How can a small helical protein hold on to a surface where aromatic and aliphatic side chains lie among charges of both signs? That is the problem posed by this site on a DUF4296 domain-containing protein. Covering nonpolar surface is generally favorable, but polar groups that lose their water along the way need new partners.

The target sequence is: MKKFYFLYFPVILALAGCKNEESGNDEQHLQKQESVVQFKVHDSTIYKITQLPVPELRDSVNYVFLKNYKAFTGDYLRAMQKNDSQKIKALRAESEEWAEKNKVFVNKLNSEDLRKVDIFMQQLSEALSEVKQL

The starting minibinder, 93 residues long, is: NAQFQFYEVELELMIIQVSLQRRRKREGEESEEEREERRRWRRRVRRILSRYEELFEEAEESGEESPEDLALIREIIALIRELRREADEIDSL

Modelled complex:
């Protein structure tokens, strides 16, 4: 519970920008960031993501699922880095399949594997937060 | 800009899905502190989902998205709404 709140805040900040509920200055910051934010994907970020250890799960099929999800993430970042618009379009179409597969995957995990996956997803999100740092 | 956010939102939605499933599978009595933490978690999740829903509804209504991107936008909106319902369900238990 406490561990979840701590890990969750970095993900929210990275993906949503700033918290909006605390002040009107945050609204100006968020709008300004969204209008001028340039997403630059460094080789070091892609490398960091490819090196994240995929947790061992009870069922090897689920381990392979996470391994493939990490590979998909890396491919998406590489396409964005190279501004390869055709590859990005293909990967977005693939992301529809991942959304449904992710739901099925998460629903079948036991509590211990869910904990491991939660940690892995937080690590992945932390690596991604570096993409937004300009 | 909506193009970049498809990827980020999908990742965040998976994280929310994992957290929801962990709470469904929680066993044992819930302390007062744990109950308060669950309520804070739900408020945070709802706030995130509302921001993403608004963003994607704006993109849907813009008339500027390709048919392929509109299909993805609608799927993401549907998932956001489902996750909000699931978060509400946990708090009612």
């Amino acid at each position: 519970m406490k561990k979840f709140y701590f890990l969750y805040f970095p993900v929210i900040l990275a993906l949503a920008g700033c918290k909006n509920e605390e002040s009107g200055n945050d609204e100006q910051h968020l709008q300004k960031q969204e209008s001028v934010v340039q997403f630059k994907v460094h080789d070091s970020t892609i490398y960091k993501i490819t090196q994240l250890p995929v947790p061992e799960l009870r069922d090897s099929v689920n381990y392979v699922f996470l391994k493939n999800y990490k590979a998909f993430t890396g491919d998406y970042l590489r396409a964005m880095q190279k501004n390869d618009s055709q590859k990005i379009k293909a990967l977005r179409a693939e992301s529809e399949e991942w959304a449904e597969k992710n739901k099925v995957f998460v629903n079948k995990l036991n509590s211990e594997d869910l904990r491991k996956v939660d940690i892995f997803m937080q690590q992945l999100s932390e690596a991604l937060s570096e993409v937004k740092q300009l | 800009n909506a193009q970049f956010q498809f990827y980020e939102v999908e990742l965040e939605l998976m994280i929310i899905q994992v957290s929801l499933q962990r709470r469904r599978k929680r066993e044992g009595e819930e302390s007062e502190e744990e109950r308060e933490e669950r309520r804070r978690w739900r408020r945070r999740v709802r706030r995130i989902l509302s921001r993403y829903e608004e963003l994607f509804e704006e993109a849907e209504e813009s008339g500027e998205e390709s048919p392929e991107d509109l299909a993805l936008i609608r799927e993401i909106i549907a998932l956001i709404r489902e996750l909000r319902r699931e978060a509400d369900e946990i708090d009612s238990l």

All structures and binding outcomes here are computed predictions, and none has been measured experimentally.

At the start, binder helix 1 supplies most of the interface, running from the target's I88 and R92 past Y69 and M121 to L114 and D118. Helix 2 meets the target's F4 and Y8, while helix 3 lies by its R92 and E96. Each design is made from, and compared with, the best so far, called the baseline.

What does M14F do in the middle of helix 1? Computed binding goes up. The methionine lies against the target's Y69, N102, F105 and M121, and phenylalanine keeps these neighbors while adding V106. A broad, rigid ring probably fills this largely nonpolar patch better than a flexible chain. The binder shifts, losing among other contacts the salt bridge from its E8 to target K132, and M14F joins the baseline.

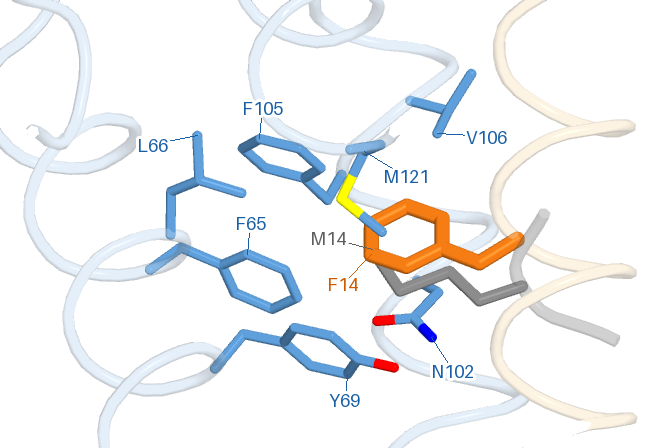
M14F among target Y69, F105, V106 and M121, with the old side chain gray, the new one orange and target residues blue. Each close-up shows one of several predicted models, with close polar atoms joined by dashes; some don't hold up in repeat predictions, and the text doesn't count them.

How does Q17Y fare, one helical turn along? It is predicted to be very damaging. Glutamine only grazes target N102, K103 and V106, whereas tyrosine rests on K103 and V106 and hydrogen-bonds to N107. As the binder shifts, however, its Y7 loses target L128 and its F14 loses target F105. The local gain may come at the cost of more valuable packing, and Q17 stays.

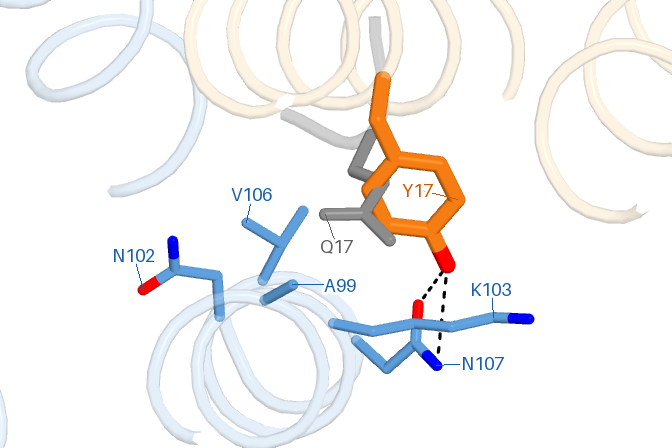
Q17Y beside target K103, V106 and N107.

Does N1S matter at the binder's amino terminus? Computed binding stays about level. Asparagine touches target F39 and M80, while the shorter serine finds no lasting partner, which suggests that those terminal contacts contribute little. The baseline is unchanged.

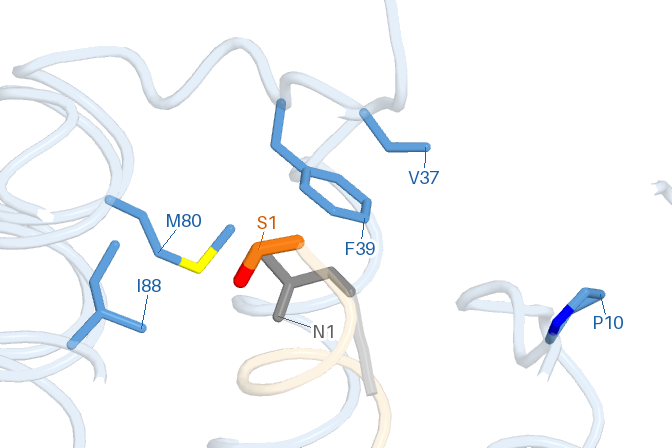
N1S with target V37, F39 and M80.

What follows from L55Y in helix 2? The mutation is predicted to be tolerated, without a gain. Leucine leans on target F9, and the larger, more polar tyrosine keeps no consistent contact. That interaction appears dispensable, though the baseline retains leucine.

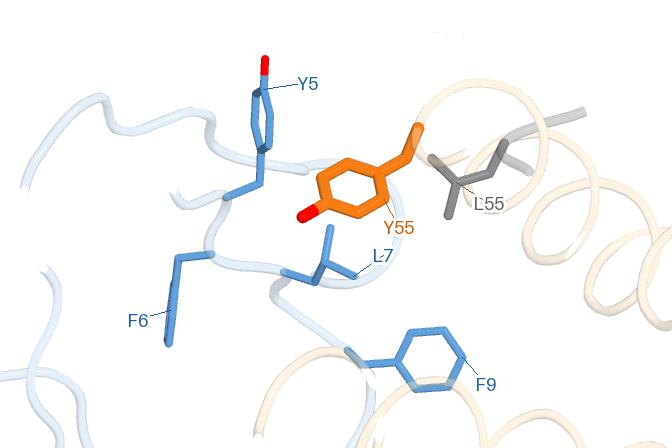
L55Y near target F6, L7 and F9.

And E65A, which removes a charge from a binder loop? Computed binding hardly moves. Neither glutamate nor alanine engages the target steadily, so there is no direct interaction to lose or gain. The mutation is not kept.

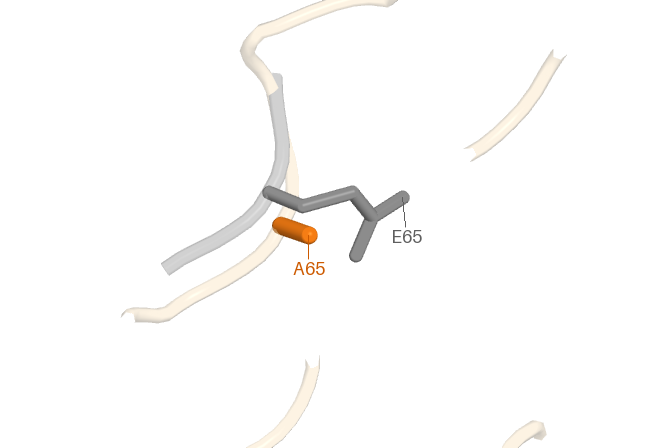
E65A, with the old binder overlaid on the new pose and no target residue near enough to draw.

What happens with E12F on helix 1? Computed binding goes down sharply. In the current baseline the glutamate has no stable partner, whereas phenylalanine meets target Y69, W98 and A99 with the binder docked differently. An extra hydrophobic group may encourage a competing orientation, so new contacts need not mean a better interface. E12 stays.

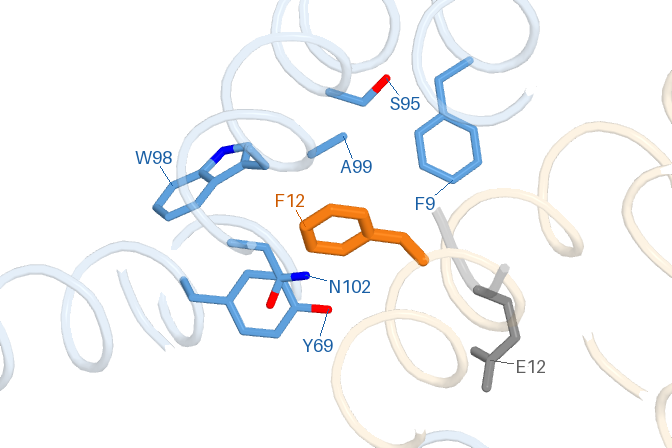
E12F with target Y69, W98 and A99, the old binder overlaid on the new pose.

How does helix 1 respond to Q5Y/E10S? The pair is predicted to be advantageous and enters the baseline. Binder position 5 gives up its contact with target L7, while serine at 10 sits against target S95, as glutamate does. In the shifted pose, binder F14 reaches target L66, and binder Q17 touches target V106 and hydrogen-bonds to the K103 backbone. A small, neutral residue at 10 may let the helix settle better, but neither mutation is tested alone.

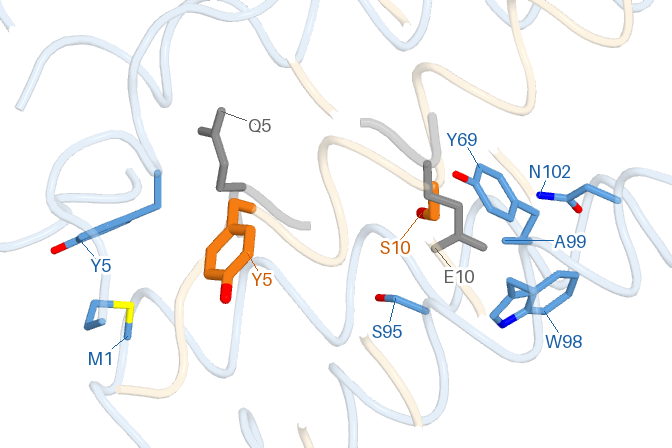
E10S and Q5Y with target M1, Y5, S95 and W98.

What is the effect of F14E/R22K, both on helix 1? Computed binding goes down, and the binder adopts another pose. Position 14 leaves target L66, Y69, N102, F105 and M121, with glutamate lying by K103 and V106 and hydrogen-bonding to N107. Lysine at 22 keeps target L114 but loses R115 and the salt bridge to D118. Burying a carboxylate is costly and lysine offers fewer hydrogen bonds than arginine, so either mutation could be responsible. Neither is kept.

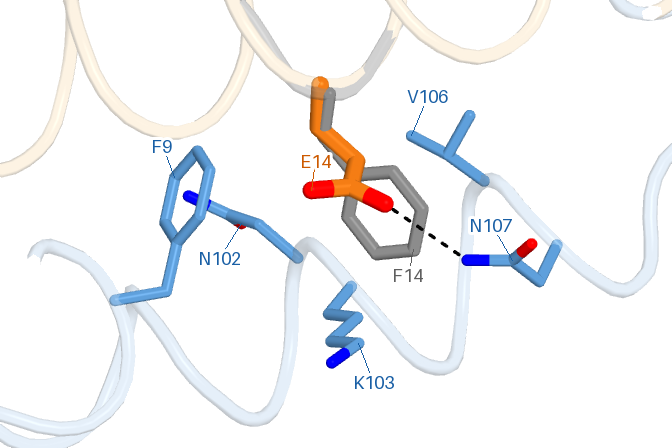
F14E with target K103, V106 and N107, the old binder overlaid on the new pose.

What comes of Q3S, near the start of helix 1? It is predicted to be tolerated. The backbone hydrogen bond to target Y76 persists, and serine adds a hydrogen bond to target R92. Such a bond may do little more than replace one to water, and the baseline keeps Q3.

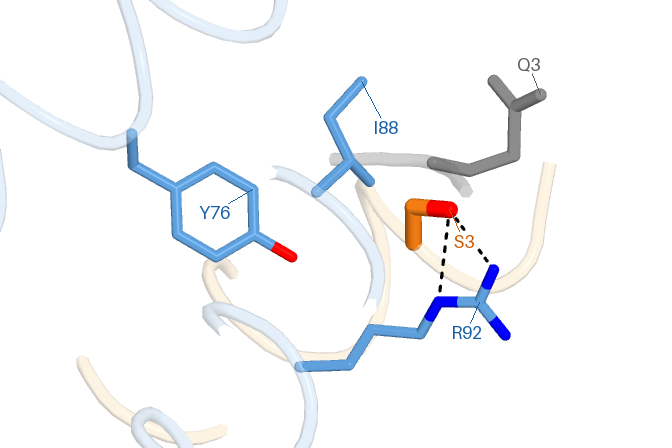
Q3S with target Y76, I88 and R92, the old binder overlaid on the new pose.

How does Y7A/Q21E, toward opposite ends of helix 1, compare? This design is predicted to be damaging and is set aside. Tyrosine contacts target F72, T73, Y76 and L128 and hydrogen-bonds to T73, while alanine reaches only Y76. Glutamate at 21 preserves the contacts with target V106 and L114 and adds N107. Loss of the ring is the likelier cause, although the new charge cannot be excluded.

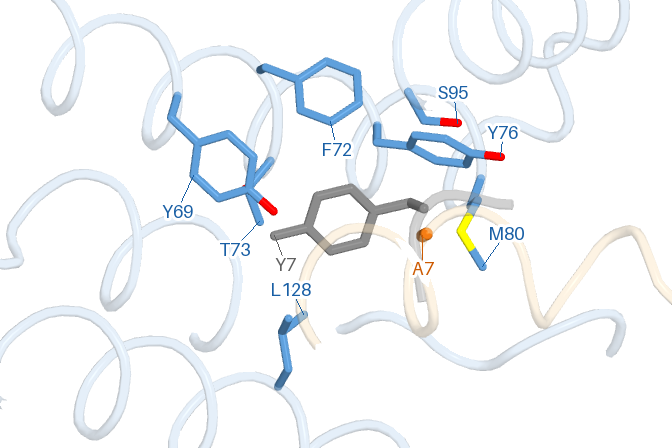
Y7A among target F72, T73, Y76 and L128.

What about Y5H/E64R, in helix 1 and a loop? Computed binding is essentially unchanged. Neither original residue holds the target steadily. Histidine now meets target L7, and arginine brushes target K3 and Q33, but these contacts seem too peripheral to matter. The baseline stands.

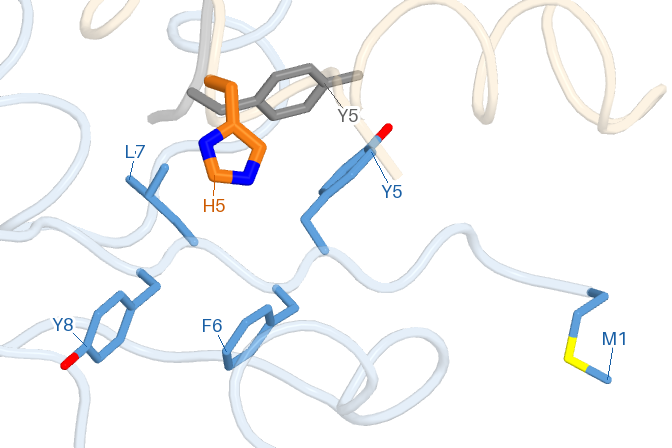
Y5H near target Y5, L7 and Y8.

Where does I48H/I76D, in helices 2 and 3, lead? Computed binding goes down, so both isoleucines remain. Position 48 has no regular target contact before or after, while position 76 loses its contact with target E96. Aspartate may be repelled by that glutamate, and either polar replacement could disturb the binder's own helical packing. Binder S10 and Q17 also lose contacts, but the mutations' separate effects are unknown.

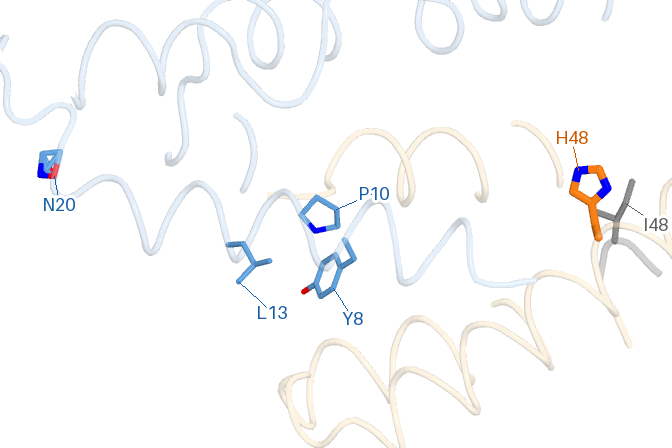
I48H with target Y8, P10 and L13.

Does E8R/V18I on helix 1 change the picture? The pair is predicted to be tolerated, with no net benefit. Arginine keeps glutamate's contact with target F9, adds L128 and hydrogen-bonds to S125. Isoleucine extends valine's reach from target D118 to V117 and M121. Meanwhile binder F6, Y7 and S10 lose target R92, L128 and S95, respectively, which may cancel the gains. Neither mutation is carried forward.

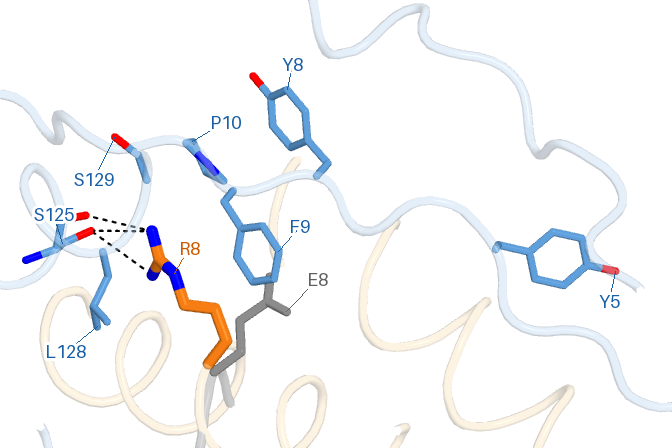
E8R beside target F9, S125 and L128.

What does F6E do where helix 1 faces target R92? Computed binding goes down. Both side chains lie against the arginine, and glutamate also forms a salt bridge with it, while binder L79 loses target E100. An aromatic face can suit arginine's flat, charged group without the cost of stripping water from a carboxylate, which may explain the result. F6 is retained.

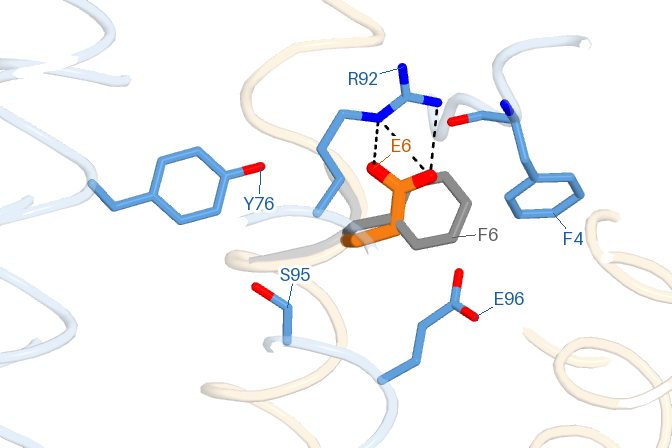
F6E beside target R92, S95 and E96.

How does F14N/E37V, in helices 1 and 2, turn out? It is predicted to be severely damaging and is dropped. The binder docks differently, and asparagine touches only target K103 and V106, abandoning the ring's site around Y69, F105 and M121. Position 37 has no steady partner in either form. Suspicion therefore falls on position 14, where even an uncharged polar residue seems unsuitable, though an indirect effect of E37V is possible.

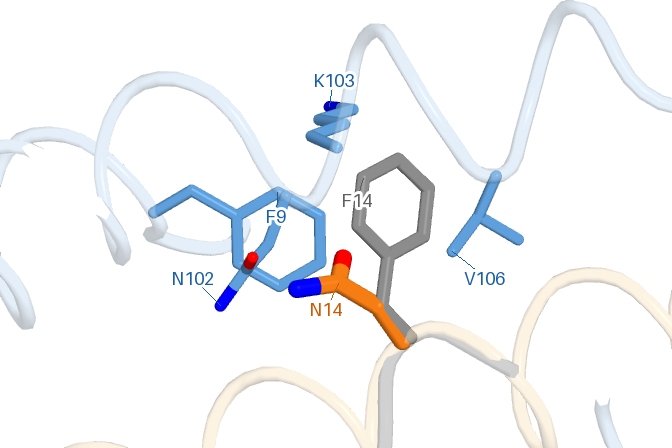
F14N with target K103 and V106, the old binder overlaid on the new pose.

What if E8Q neutralizes a charge on helix 1? Computed binding remains much the same. Glutamate's contact with target F9 gives way to a glancing approach to L15. Together with the arginine variant, this suggests that position 8 demands no particular charge. E8 stays in the baseline.

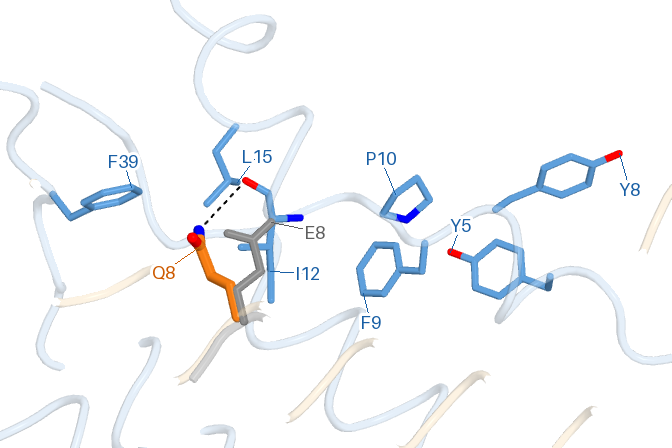
E8Q near target F9, I12 and L15.

What results from N1S/L72R, at the terminus and in helix 3? Computed binding goes up, and both mutations are kept. Residue 1, unengaged in this baseline, gains a hydrogen bond from its backbone to target E34. Arginine, like leucine, rests against target A93 and E96. Binder Q3 and S10 gain hydrogen bonds to the backbones of target K89 and S95, while binder D69 loses its salt bridge to target R92.

A positive charge may suit the neighborhood of target E96, although no salt bridge to it appears. The neutral result for N1S alone points toward L72R, but it comes from an earlier baseline and does not settle the credit.

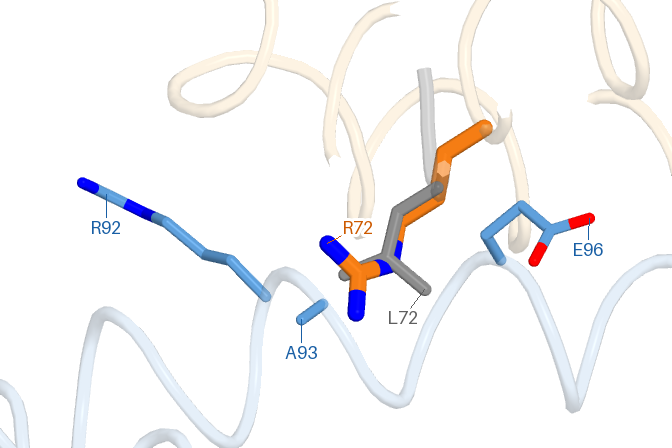
L72R beside target R92, A93 and E96.

How does Y7L/E12R affect helix 1? Computed binding goes down steeply, and the baseline holds. In a different pose, leucine merely skims target F9, with none of tyrosine's contacts to F72, T73, Y76, S95 and L128. Position 12 trades faint contact with target Y8 and I12 for S125, L128 and S129, hydrogen-bonding to S125. Hydrophobicity alone may be insufficient at 7, or arginine at 12 may draw the helix away from its seat.

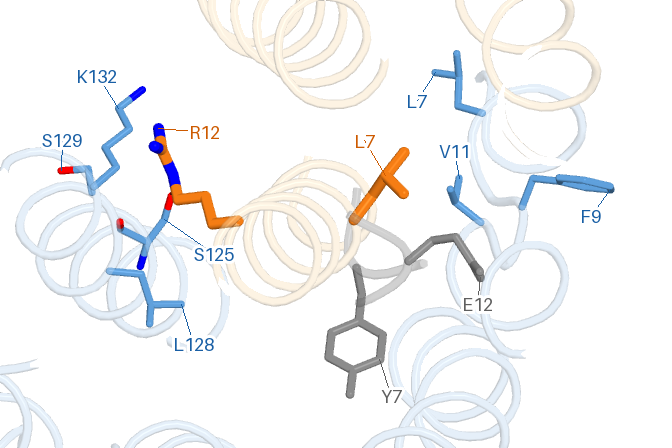
Y7L and E12R with target F9, S125, L128 and S129, the old binder overlaid on the new pose.

The best design overall carries N1S/Q5Y/E10S/M14F/L72R. Its computed binding is far better than that of the start, and its interface is predicted with confidence.

Its sequence is: SAQFYFYEVSLELFIIQVSLQRRRKREGEESEEEREERRRWRRRVRRILSRYEELFEEAEESGEESPEDLARIREIIALIRELRREADEIDSL

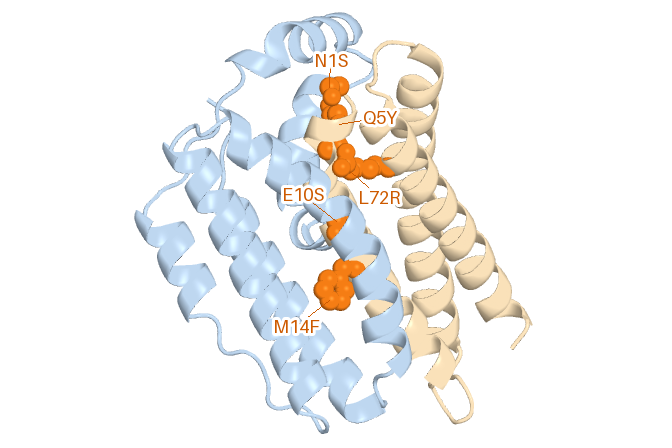
The final complex, with the target pale blue, the binder pale orange and side chains that differ from the start as orange spheres.

The predictions favor a binder anchored by aromatic residues on helix 1. Position 14 has the clearest preference, for phenylalanine against target L66, Y69, F105, V106 and M121. Position 7 appears to want tyrosine, with its ring by target F72 and Y76 and a hydrogen bond to T73, though that evidence comes from paired mutations. At position 6, phenylalanine suits target R92 better than glutamate does.

Around these anchors, the favored design has a small serine at 10 by target S95, glutamine at 17 bonded to the target's K103 backbone, and arginine at 22 paired with target D118. On helix 3, it places arginine at 72 and isoleucine at 76 against target E96. Binder positions 8, 55 and 65 look permissive.

The predictions argue against aromatic residues at binder positions 12 and 17 and, less directly, against polar residues at 14, smaller aliphatic ones at 7 and an acid at 76. They favor keeping the anchors seated over adding contacts that displace them.